# Mutations in a minibinder against Immunity protein 53

The target is Immunity protein 53 from Hymenobacter.

Target sequence: MSIYVCGFVEISSLDEADWQTEYAWQSCLDIGSLGLGLGAESEILFGATKHPLEWVPVAQGRGLPAYLGALTARASTEAVEGGTAWGFTWITYEEIAQIDWQAYPHAEVDGRTYGWGLLFRLMHTLDNASKHQRLVVWLESF

Starting binder sequence: MRRRRDEAMSDEDKKELREIIREIAEIFEKNYPEYDKEIKKAKNFRKLRKLTKRFFRVAYNQPVQFAALLELIEQ

Modelled complex:
């Protein structure tokens, strides 16, 4: 069974008080492009792993935000209707940026491995441009 | 209410974003043969349809999303 990390980076130009409004969020990257896998990053961020949790995840099980970018909404609706998706959650870049990856001893990663590292570089670059970002994710199996 | 949209992206950040976009496209192109293998391995029609739809969704989303990111560069 192959498990895929699915979801989107979303951006907003609006302050947090307005995040719960229609059109506040724009889908800016389908993270399926990155080929993300289960590992230390997915466990630490969302509790997504094939073994019992060793760490308290930052953002496990938050469900989908009430208002989503259009591509995120379409993809998540299809995932729910398909019946093989789970673990819906989200995390802000502010939360991701607070993670001390070196505090996770057996992970042997610094939160910058391959596709995850590229994802975090993107979000960091967008944060420098004063955009708010979040990662909306779920797992799918086939 | 604080709004962050008024700050312009620096030239260095624009360069970094262009590089990130190139790297994302390269990862996806490298993975295309694996996508084809997974479709061919599907054991039943429901799995085949889901795999095909997922991979086509990712491929169709990329141009729209790169356009959105490139708008930030062009500001």
């Amino acid at each position: 069974m192959s498990i895929y990390v699915c979801g989107f980076v979303e951006i907003s130009s609006l302050d947090e008080a307005d995040w719960q409004t229609e059109y506040a969020w724009q889908s800016c990257l389908d993270i399926g492009s990155l080929g993300l896998g289960l590992g230390a990053e997915s466990e630490i961020l969302f509790g997504a792993t094939k073994h019992p949790l060793e760490w308290v995840p930052v953002a496990q099980g938050r469900g989908l935000p009430a208002y989503l970018g259009a591509l995120t909404a379409r993809a998540s609706t299809e995932a729910v209707e398909g019946g093989t998706a789970w673990g819906f959650t989200w995390i802000t870049y502010e939360e991701i940026a607070q993670i001390d990856w070196q505090a996770y001893p057996h992970a042997e990663v610094d939160g910058r491995t391959y596709g995850w590292g590229l994802l975090f570089r993107l979000m960091h670059t967008l944060d420098n441009a004063s955009k708010h970002q979040r990662l909306v994710v779920w797992l799918e199996s086939f | 209410m604080r709004r962050r949209r008024d700050e312009a992206m620096s030239d260095e950040d624009k360069k970094e974003l262009r590089e990130i976009i190139r790297e994302i496209a390269e990862i996806f192109e490298k993975n295309y043969p694996e996508y084809d293998k997974e479709i061919k391995k599907a054991k039943n029609f429901r799995k085949l349809r889901k795999l095909t739809k997922r991979f086509f969704r990712v491929a169709y989303n990329q141009p729209v999303q790169f356009a959105a990111l490139l708008e930030l560069i062009e500001q």

All structures and outcomes here are computed predictions, unconfirmed by experiment.

## R4A, E16R, R54Q and N61Y

Should the binder carry R4A, E16R, R54Q and N61Y, its predicted affinity falls sharply. Reversing the charge at position 16, in helix 1, removes a salt bridge to target Arg121. In helix 2, Gln54 gives up most of the arginine's packing against target Tyr4 and Phe142, and Tyr61 trades a hydrogen bond to target Asp30 for contact with Leu71. Loop position 4 loses only glancing contacts.

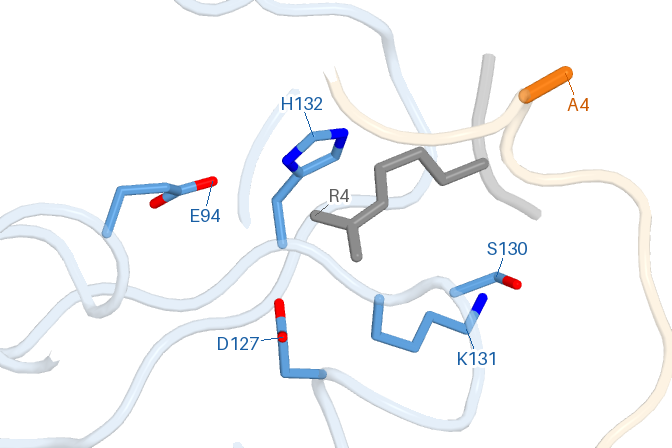
R4A near target Ser130, Lys131 and His132, with the old side chain gray, the new one orange and target residues blue. Here and below, any dashes link polar atoms that lie close in one sampled model; the description keeps to bonds found in a majority of the models.

## E7D, R57Y, N61R and Q65E

Compared with the running best, still the starting design, the mutant carrying E7D, R57Y, N61R and Q65E shows a large loss of predicted affinity. Three mutations surround target Asp30: Tyr57 replaces a salt bridge with packing and a backbone hydrogen bond, while Arg61 and Glu65 lose their hydrogen bonds to it. Loop position 7 stays peripheral. The binder shifts, suggesting that the network around this aspartate helps to position helix 2.

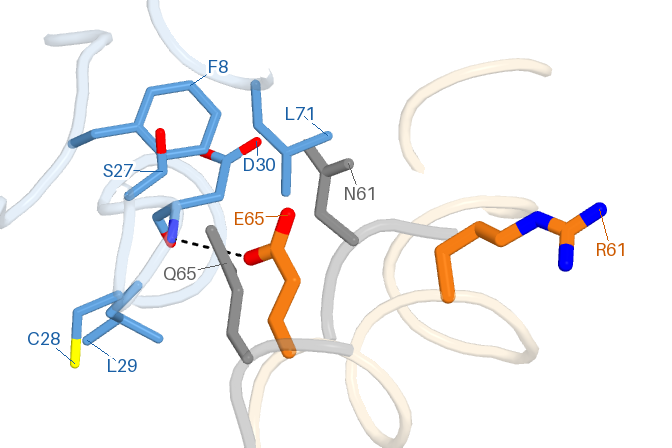
Q65E and N61R beside target Cys28, Leu29, Asp30 and Leu71.

## L69G

The verdict on L69G is reduced predicted binding. Binder Leu69, in helix 2, rests against target Cys28 and Leu126, whereas glycine makes no lasting contact. Binder Gln65 also loses its hydrogen bond to the backbone of target Asp30. Removing the leucine probably uncovers a hydrophobic patch and may loosen the helix.

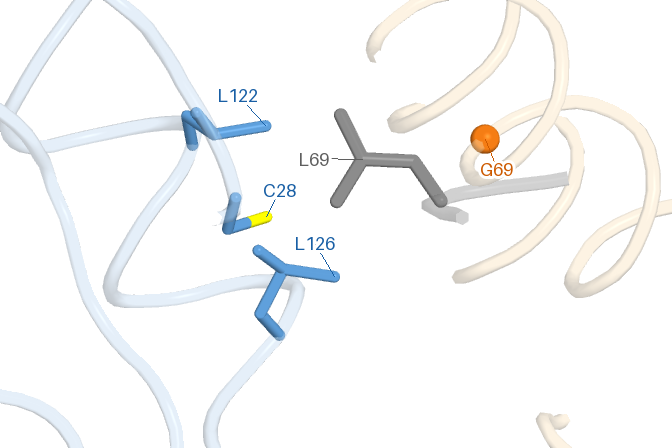
L69G with target Cys28, Leu122 and Leu126.

## L17Y, E23R, E38D and R57E

With L17Y, E23R, E38D and R57E in the binder, predicted binding is much worse. The mutant cannot be placed reliably, so only the old contacts offer clues. Binder Glu23 pairs with target Arg121, and binder Arg57 with target Asp30, so both reversals would bring like charges together. Binder Leu17 and Glu38 only graze the target.

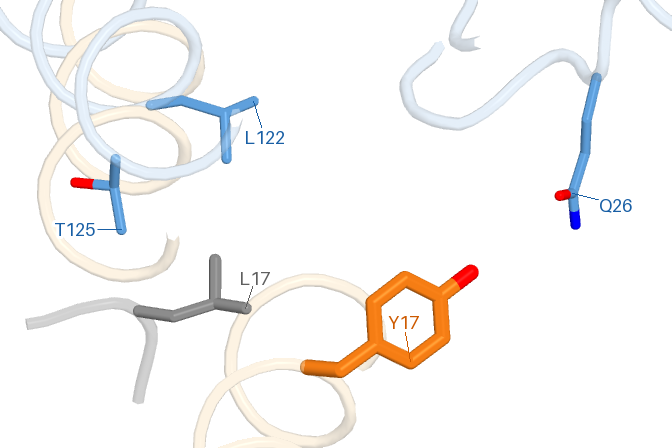
L17Y laid onto the earlier design's pose, near target Gln26, Leu122 and Thr125.

## E7A and K50F

Should the binder carry E7A and K50F, its affinity is expected to rise. In helix 2, Lys50 touches target Phe142 and hydrogen-bonds to the Gly82 backbone. Phe50 instead spreads across target Tyr4, Cys6, Glu140 and Phe142, while binder Arg46 takes over the Gly82 bond and binder Glu38 gains one to Tyr4. A ring plausibly suits this aromatic patch, although the peripheral E7A is not tested separately. Both mutations enter the running best.

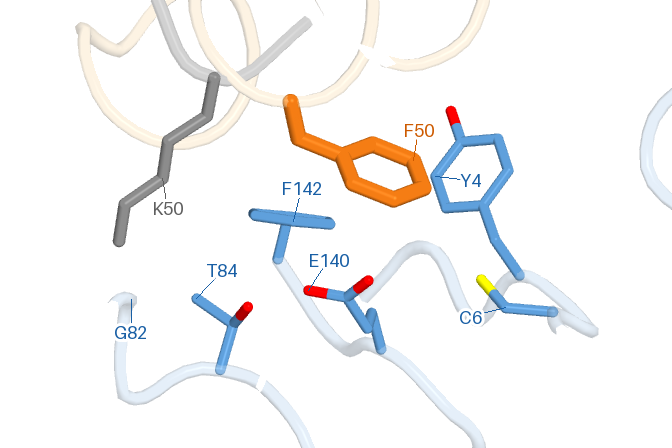
K50F among target Tyr4, Cys6, Gly82, Glu140 and Phe142.

## E16R, E23T, E38D and F50W

Relative to the running best, the mutant carrying E16R, E23T, E38D and F50W shows a large loss of computed affinity. Its placement is too uncertain to yield contacts. It lacks both helix 1 glutamates that pair with target Arg121, a plausible cause, so the result says little about whether the larger ring fits at position 50.

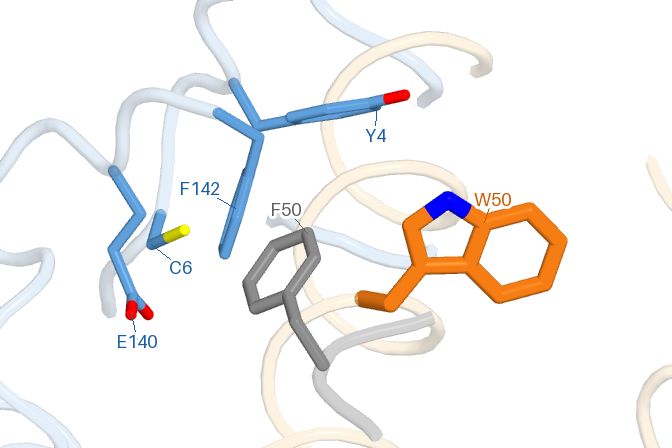
F50W laid onto the earlier design's pose, with target Tyr4, Cys6, Glu140 and Phe142.

## D13Y and R57H

The verdict on D13Y and R57H is weaker modelled binding. Tyr13, in helix 1, still touches target Asn128 but loses the aspartate's hydrogen bond to it. Binder His57 hydrogen-bonds to target Asp30, without the arginine's salt bridge or its reach to Ala75. A shorter, mostly neutral side chain may be a poorer partner for that carboxylate.

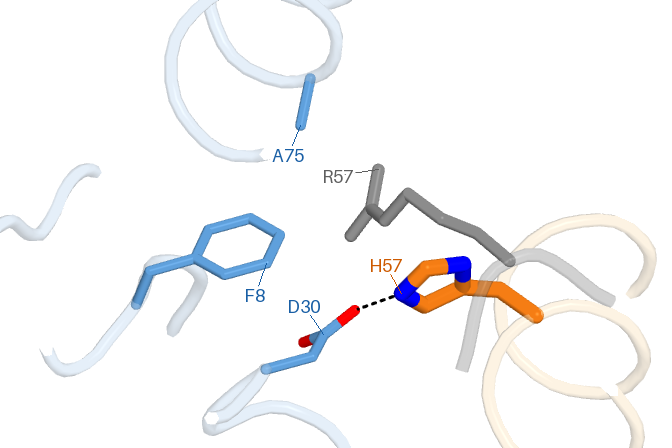
R57H beside target Phe8, Asp30 and Ala75.

## D6G, E23D, I27Q and L51K

With D6G, E23D, I27Q and L51K in the binder, predicted binding worsens. In helix 1, Asp23 keeps the salt bridge to target Arg121, and Gln27 retains target Tyr114 but leaves Leu34. In helix 2, Lys51 loses the leucine's contact with target Tyr4, and binder Arg46 disengages from target Gly82 and Phe142. Loop position 6 has little contact to lose. Reduced hydrophobic packing may contribute, but no mutation is isolated.

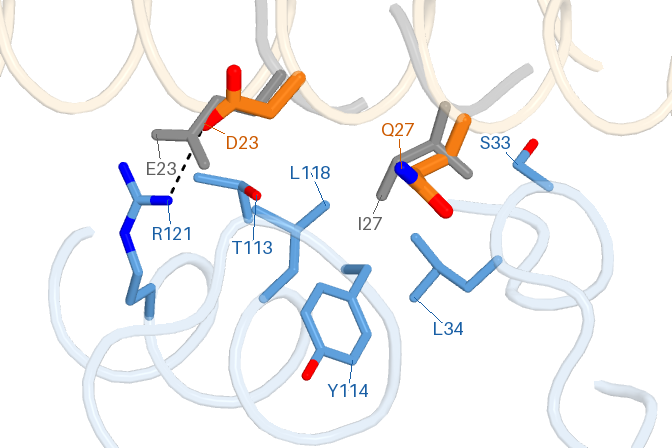
I27Q and E23D near target Leu34, Tyr114, Leu118 and Arg121.

## R4D, K47R, Q62H and Q65N

Should the binder carry R4D, K47R, Q62H and Q65N, its predicted affinity falls. In helix 2, His62 loses a hydrogen bond to target Ser33. The shorter Asn65 only skims target Cys28 and Leu29 and no longer bonds to the Asp30 backbone. New hydrogen bonds, from binder Asp4 to target Ser130 and from binder Arg47 to target Tyr4 and Phe142, apparently fail to compensate.

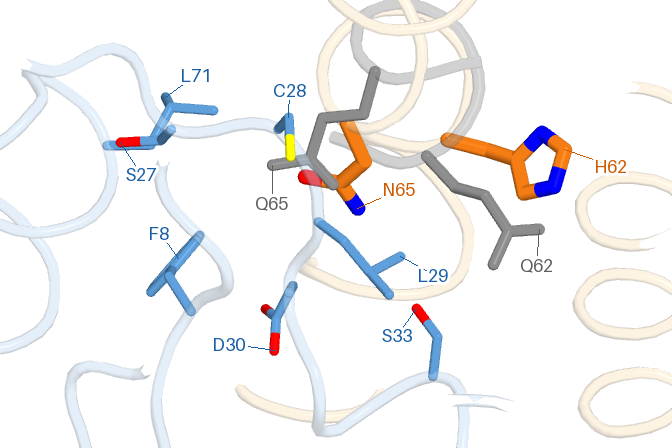
Q65N and Q62H with target Cys28, Leu29, Asp30 and Ser33.

## D6G, E19P, E23M and R46W

Against the running best, the mutant carrying D6G, E19P, E23M and R46W shows a loss of predicted affinity. Binder Met23 lies against target Thr113 and Leu118 but cannot form the salt bridge to Arg121. Binder Trp46 keeps target Phe142 while losing hydrogen bonds to the Gly82 and Gly83 backbone. Positions 6 and 19 lose only faint contacts, though proline may distort helix 1.

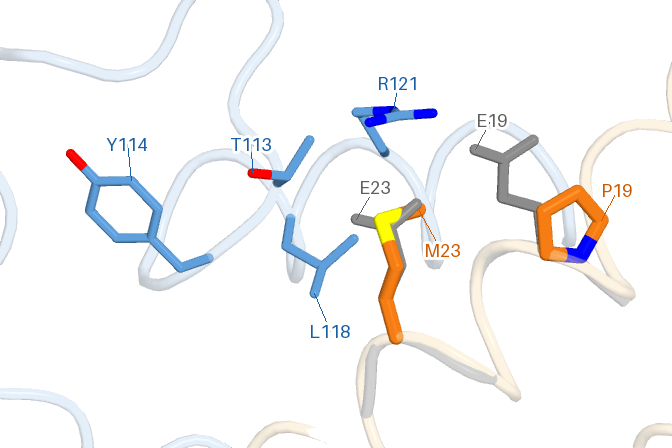
E23M and E19P near target Thr113, Leu118 and Arg121.

## Q65H

The verdict on Q65H is improved predicted binding. His65, in helix 2, preserves the glutamine's contacts with target Cys28 and Leu29 and its hydrogen bond to the Asp30 backbone. It adds a hydrogen bond to target Ser27 and extends its packing to Phe8 and Leu71. The flat imidazole, able to donate and accept hydrogen bonds, seems well matched to this strand. Q65H joins the running best.

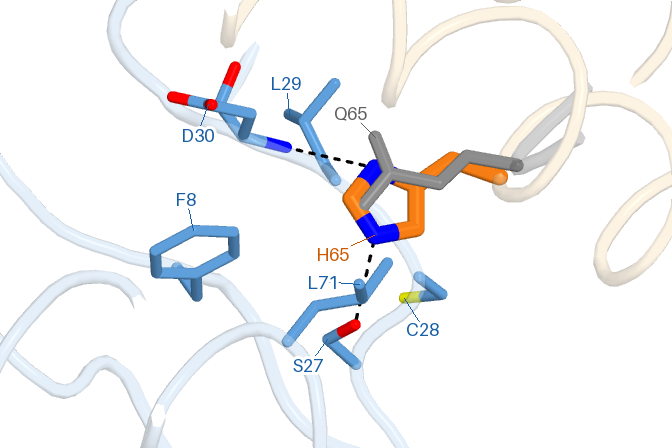
Q65H among target Phe8, Ser27, Cys28, Leu29, Asp30 and Leu71.

## I24N

With I24N in the binder, computed binding is far worse. Ile24, in helix 1, nestles among target Leu29, Leu34 and Leu118, whereas asparagine makes only light contact. A polar amide is probably costly to bury among leucines. The disturbance reaches helix 2, where Asn61 and His65 lose their hydrogen bonds to target Asp30 and Ser27, respectively.

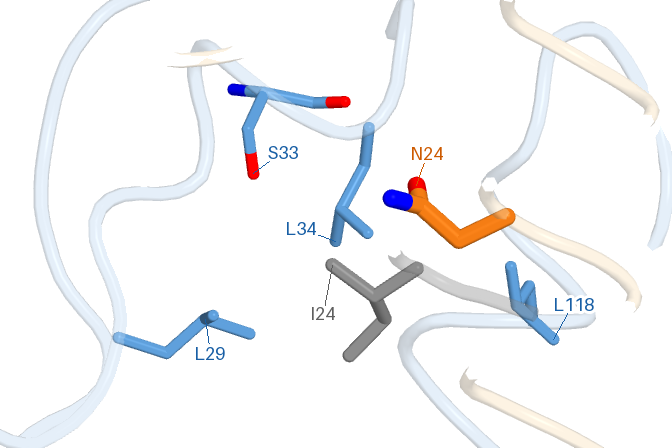
I24N with target Leu29, Ser33, Leu34 and Leu118.

## E19P, I24A, E38T and R54Q

Should the binder carry E19P, I24A, E38T and R54Q, its expected affinity drops steeply. No dependable complex emerges, so any explanation is tentative. Alanine would underfill the space binder Ile24 occupies among the target's leucines, and proline could disrupt helix 1. The contacts of binder Glu38 and Arg54 with target Tyr4 are also at risk, as is the arginine's bond to the target's Val5 backbone.

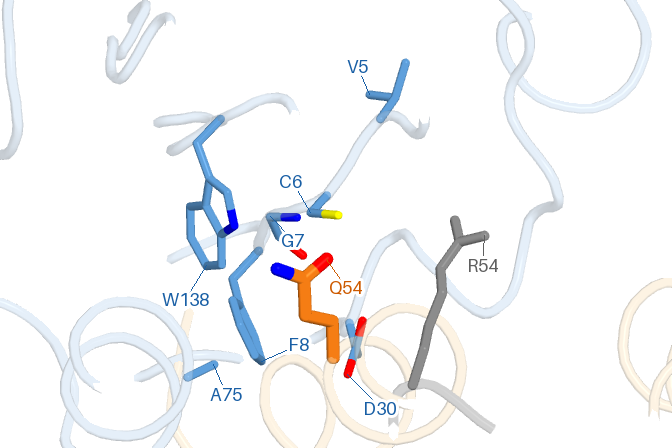
R54Q laid onto the earlier design's pose, near target Val5, Cys6 and Asp30.

## I24L and F50E

Compared with the running best, the mutant carrying I24L and F50E shows a loss of modelled affinity. Binder Leu24 keeps target Leu29 and Leu118 but misses Leu34. Binder Glu50 leaves target Tyr4 and Cys6 and brings its negative charge close to Glu140, while binder Arg46 loses its bonds to the target backbone. Repulsion and poorer packing may both contribute.

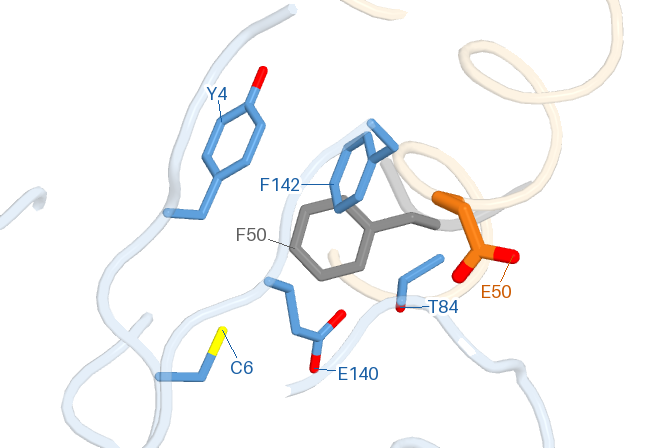
F50E beside target Tyr4, Cys6, Thr84, Glu140 and Phe142.

## R4H and E38R

The verdict on R4H and E38R is essentially unchanged predicted binding. Binder Arg4 and Glu38 hydrogen-bond to target His132 and Tyr4, respectively, and neither replacement holds a stable contact. Both bonds therefore appear dispensable. The running best stays as it is.

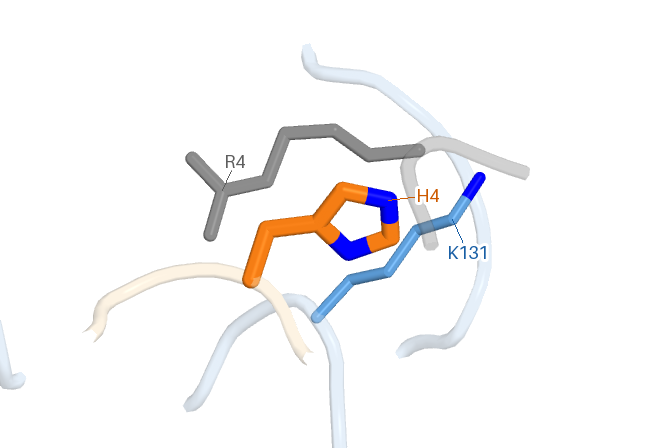
R4H near target Lys131, with the old binder laid onto the new pose.

## R4I, I27Q, Y35M and K53R

With R4I, I27Q, Y35M and K53R in the binder, predicted binding improves. Binder Gln27 leaves target Leu34, keeps Tyr114 and gains a hydrogen bond to the Thr113 backbone. Binder Ile4 and Met35 lose hydrogen bonds to target His132 and Gly32, respectively, and position 53 has no persistent contact before or after. The new Gln27 bond may help, but I27Q also occurs, without that bond, in an earlier mutant predicted to bind worse, so its value may depend on context. All four mutations are kept.

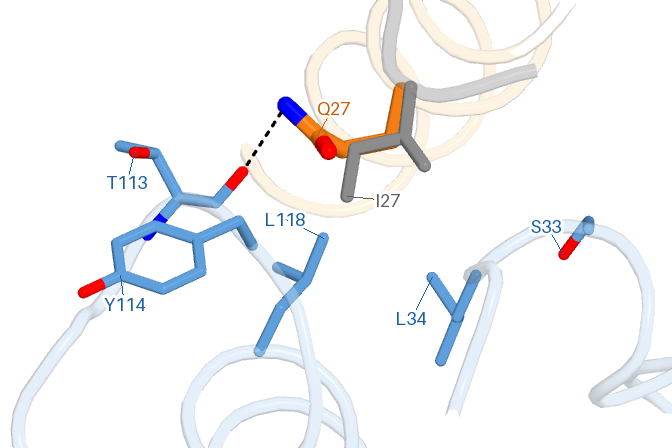
I27Q with target Leu34, Thr113 and Tyr114.

## R4I, E7A, I27Q, Y35M, K50F, K53R and Q65H together

The best design overall carries these seven mutations and is predicted to bind far better than the starting design, with a confidently modelled interface.

Final binder sequence: MRRIRDAAMSDEDKKELREIIREIAEQFEKNYPEMDKEIKKAKNFRKLRFLTRRFFRVAYNQPVHFAALLELIEQ

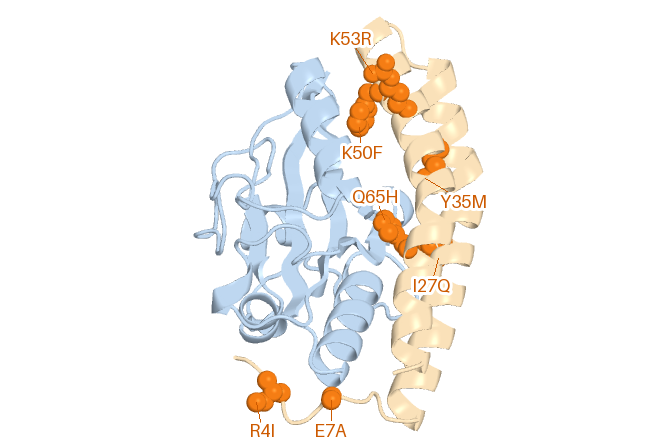
The final complex, with the target pale blue, the binder pale orange and side chains that differ from the start as orange spheres.

On helix 1, the predictions favor a hydrophobic center with polar edges. Ile24 suits the target's leucine patch around Leu29 and Leu118, alongside the unmutated binder Ile20. Acidic residues at binder positions 16 and 23 lie near target Arg121, although only Glu16 retains its salt bridge in the final design. Binder Asp13 and Gln27 supply flanking hydrogen bonds.

On helix 2, they favor phenylalanine at position 50 against target Tyr4 and Phe142, histidine at 65 along target Ser27 to Asp30, and leucine at 69 against target Cys28 and Leu126. Binder Arg57 and Asn61 complement target Asp30, and binder Arg46 reaches the target's Gly82 backbone.

The predictions disfavor asparagine at position 24, glycine at 69, and charges that match those of target Arg121, Asp30 or Glu140 nearby. The evidence is clearest at binder positions 24, 65 and 69, where single mutations isolate the effect; the other preferences are inferred from contacts and combined mutations.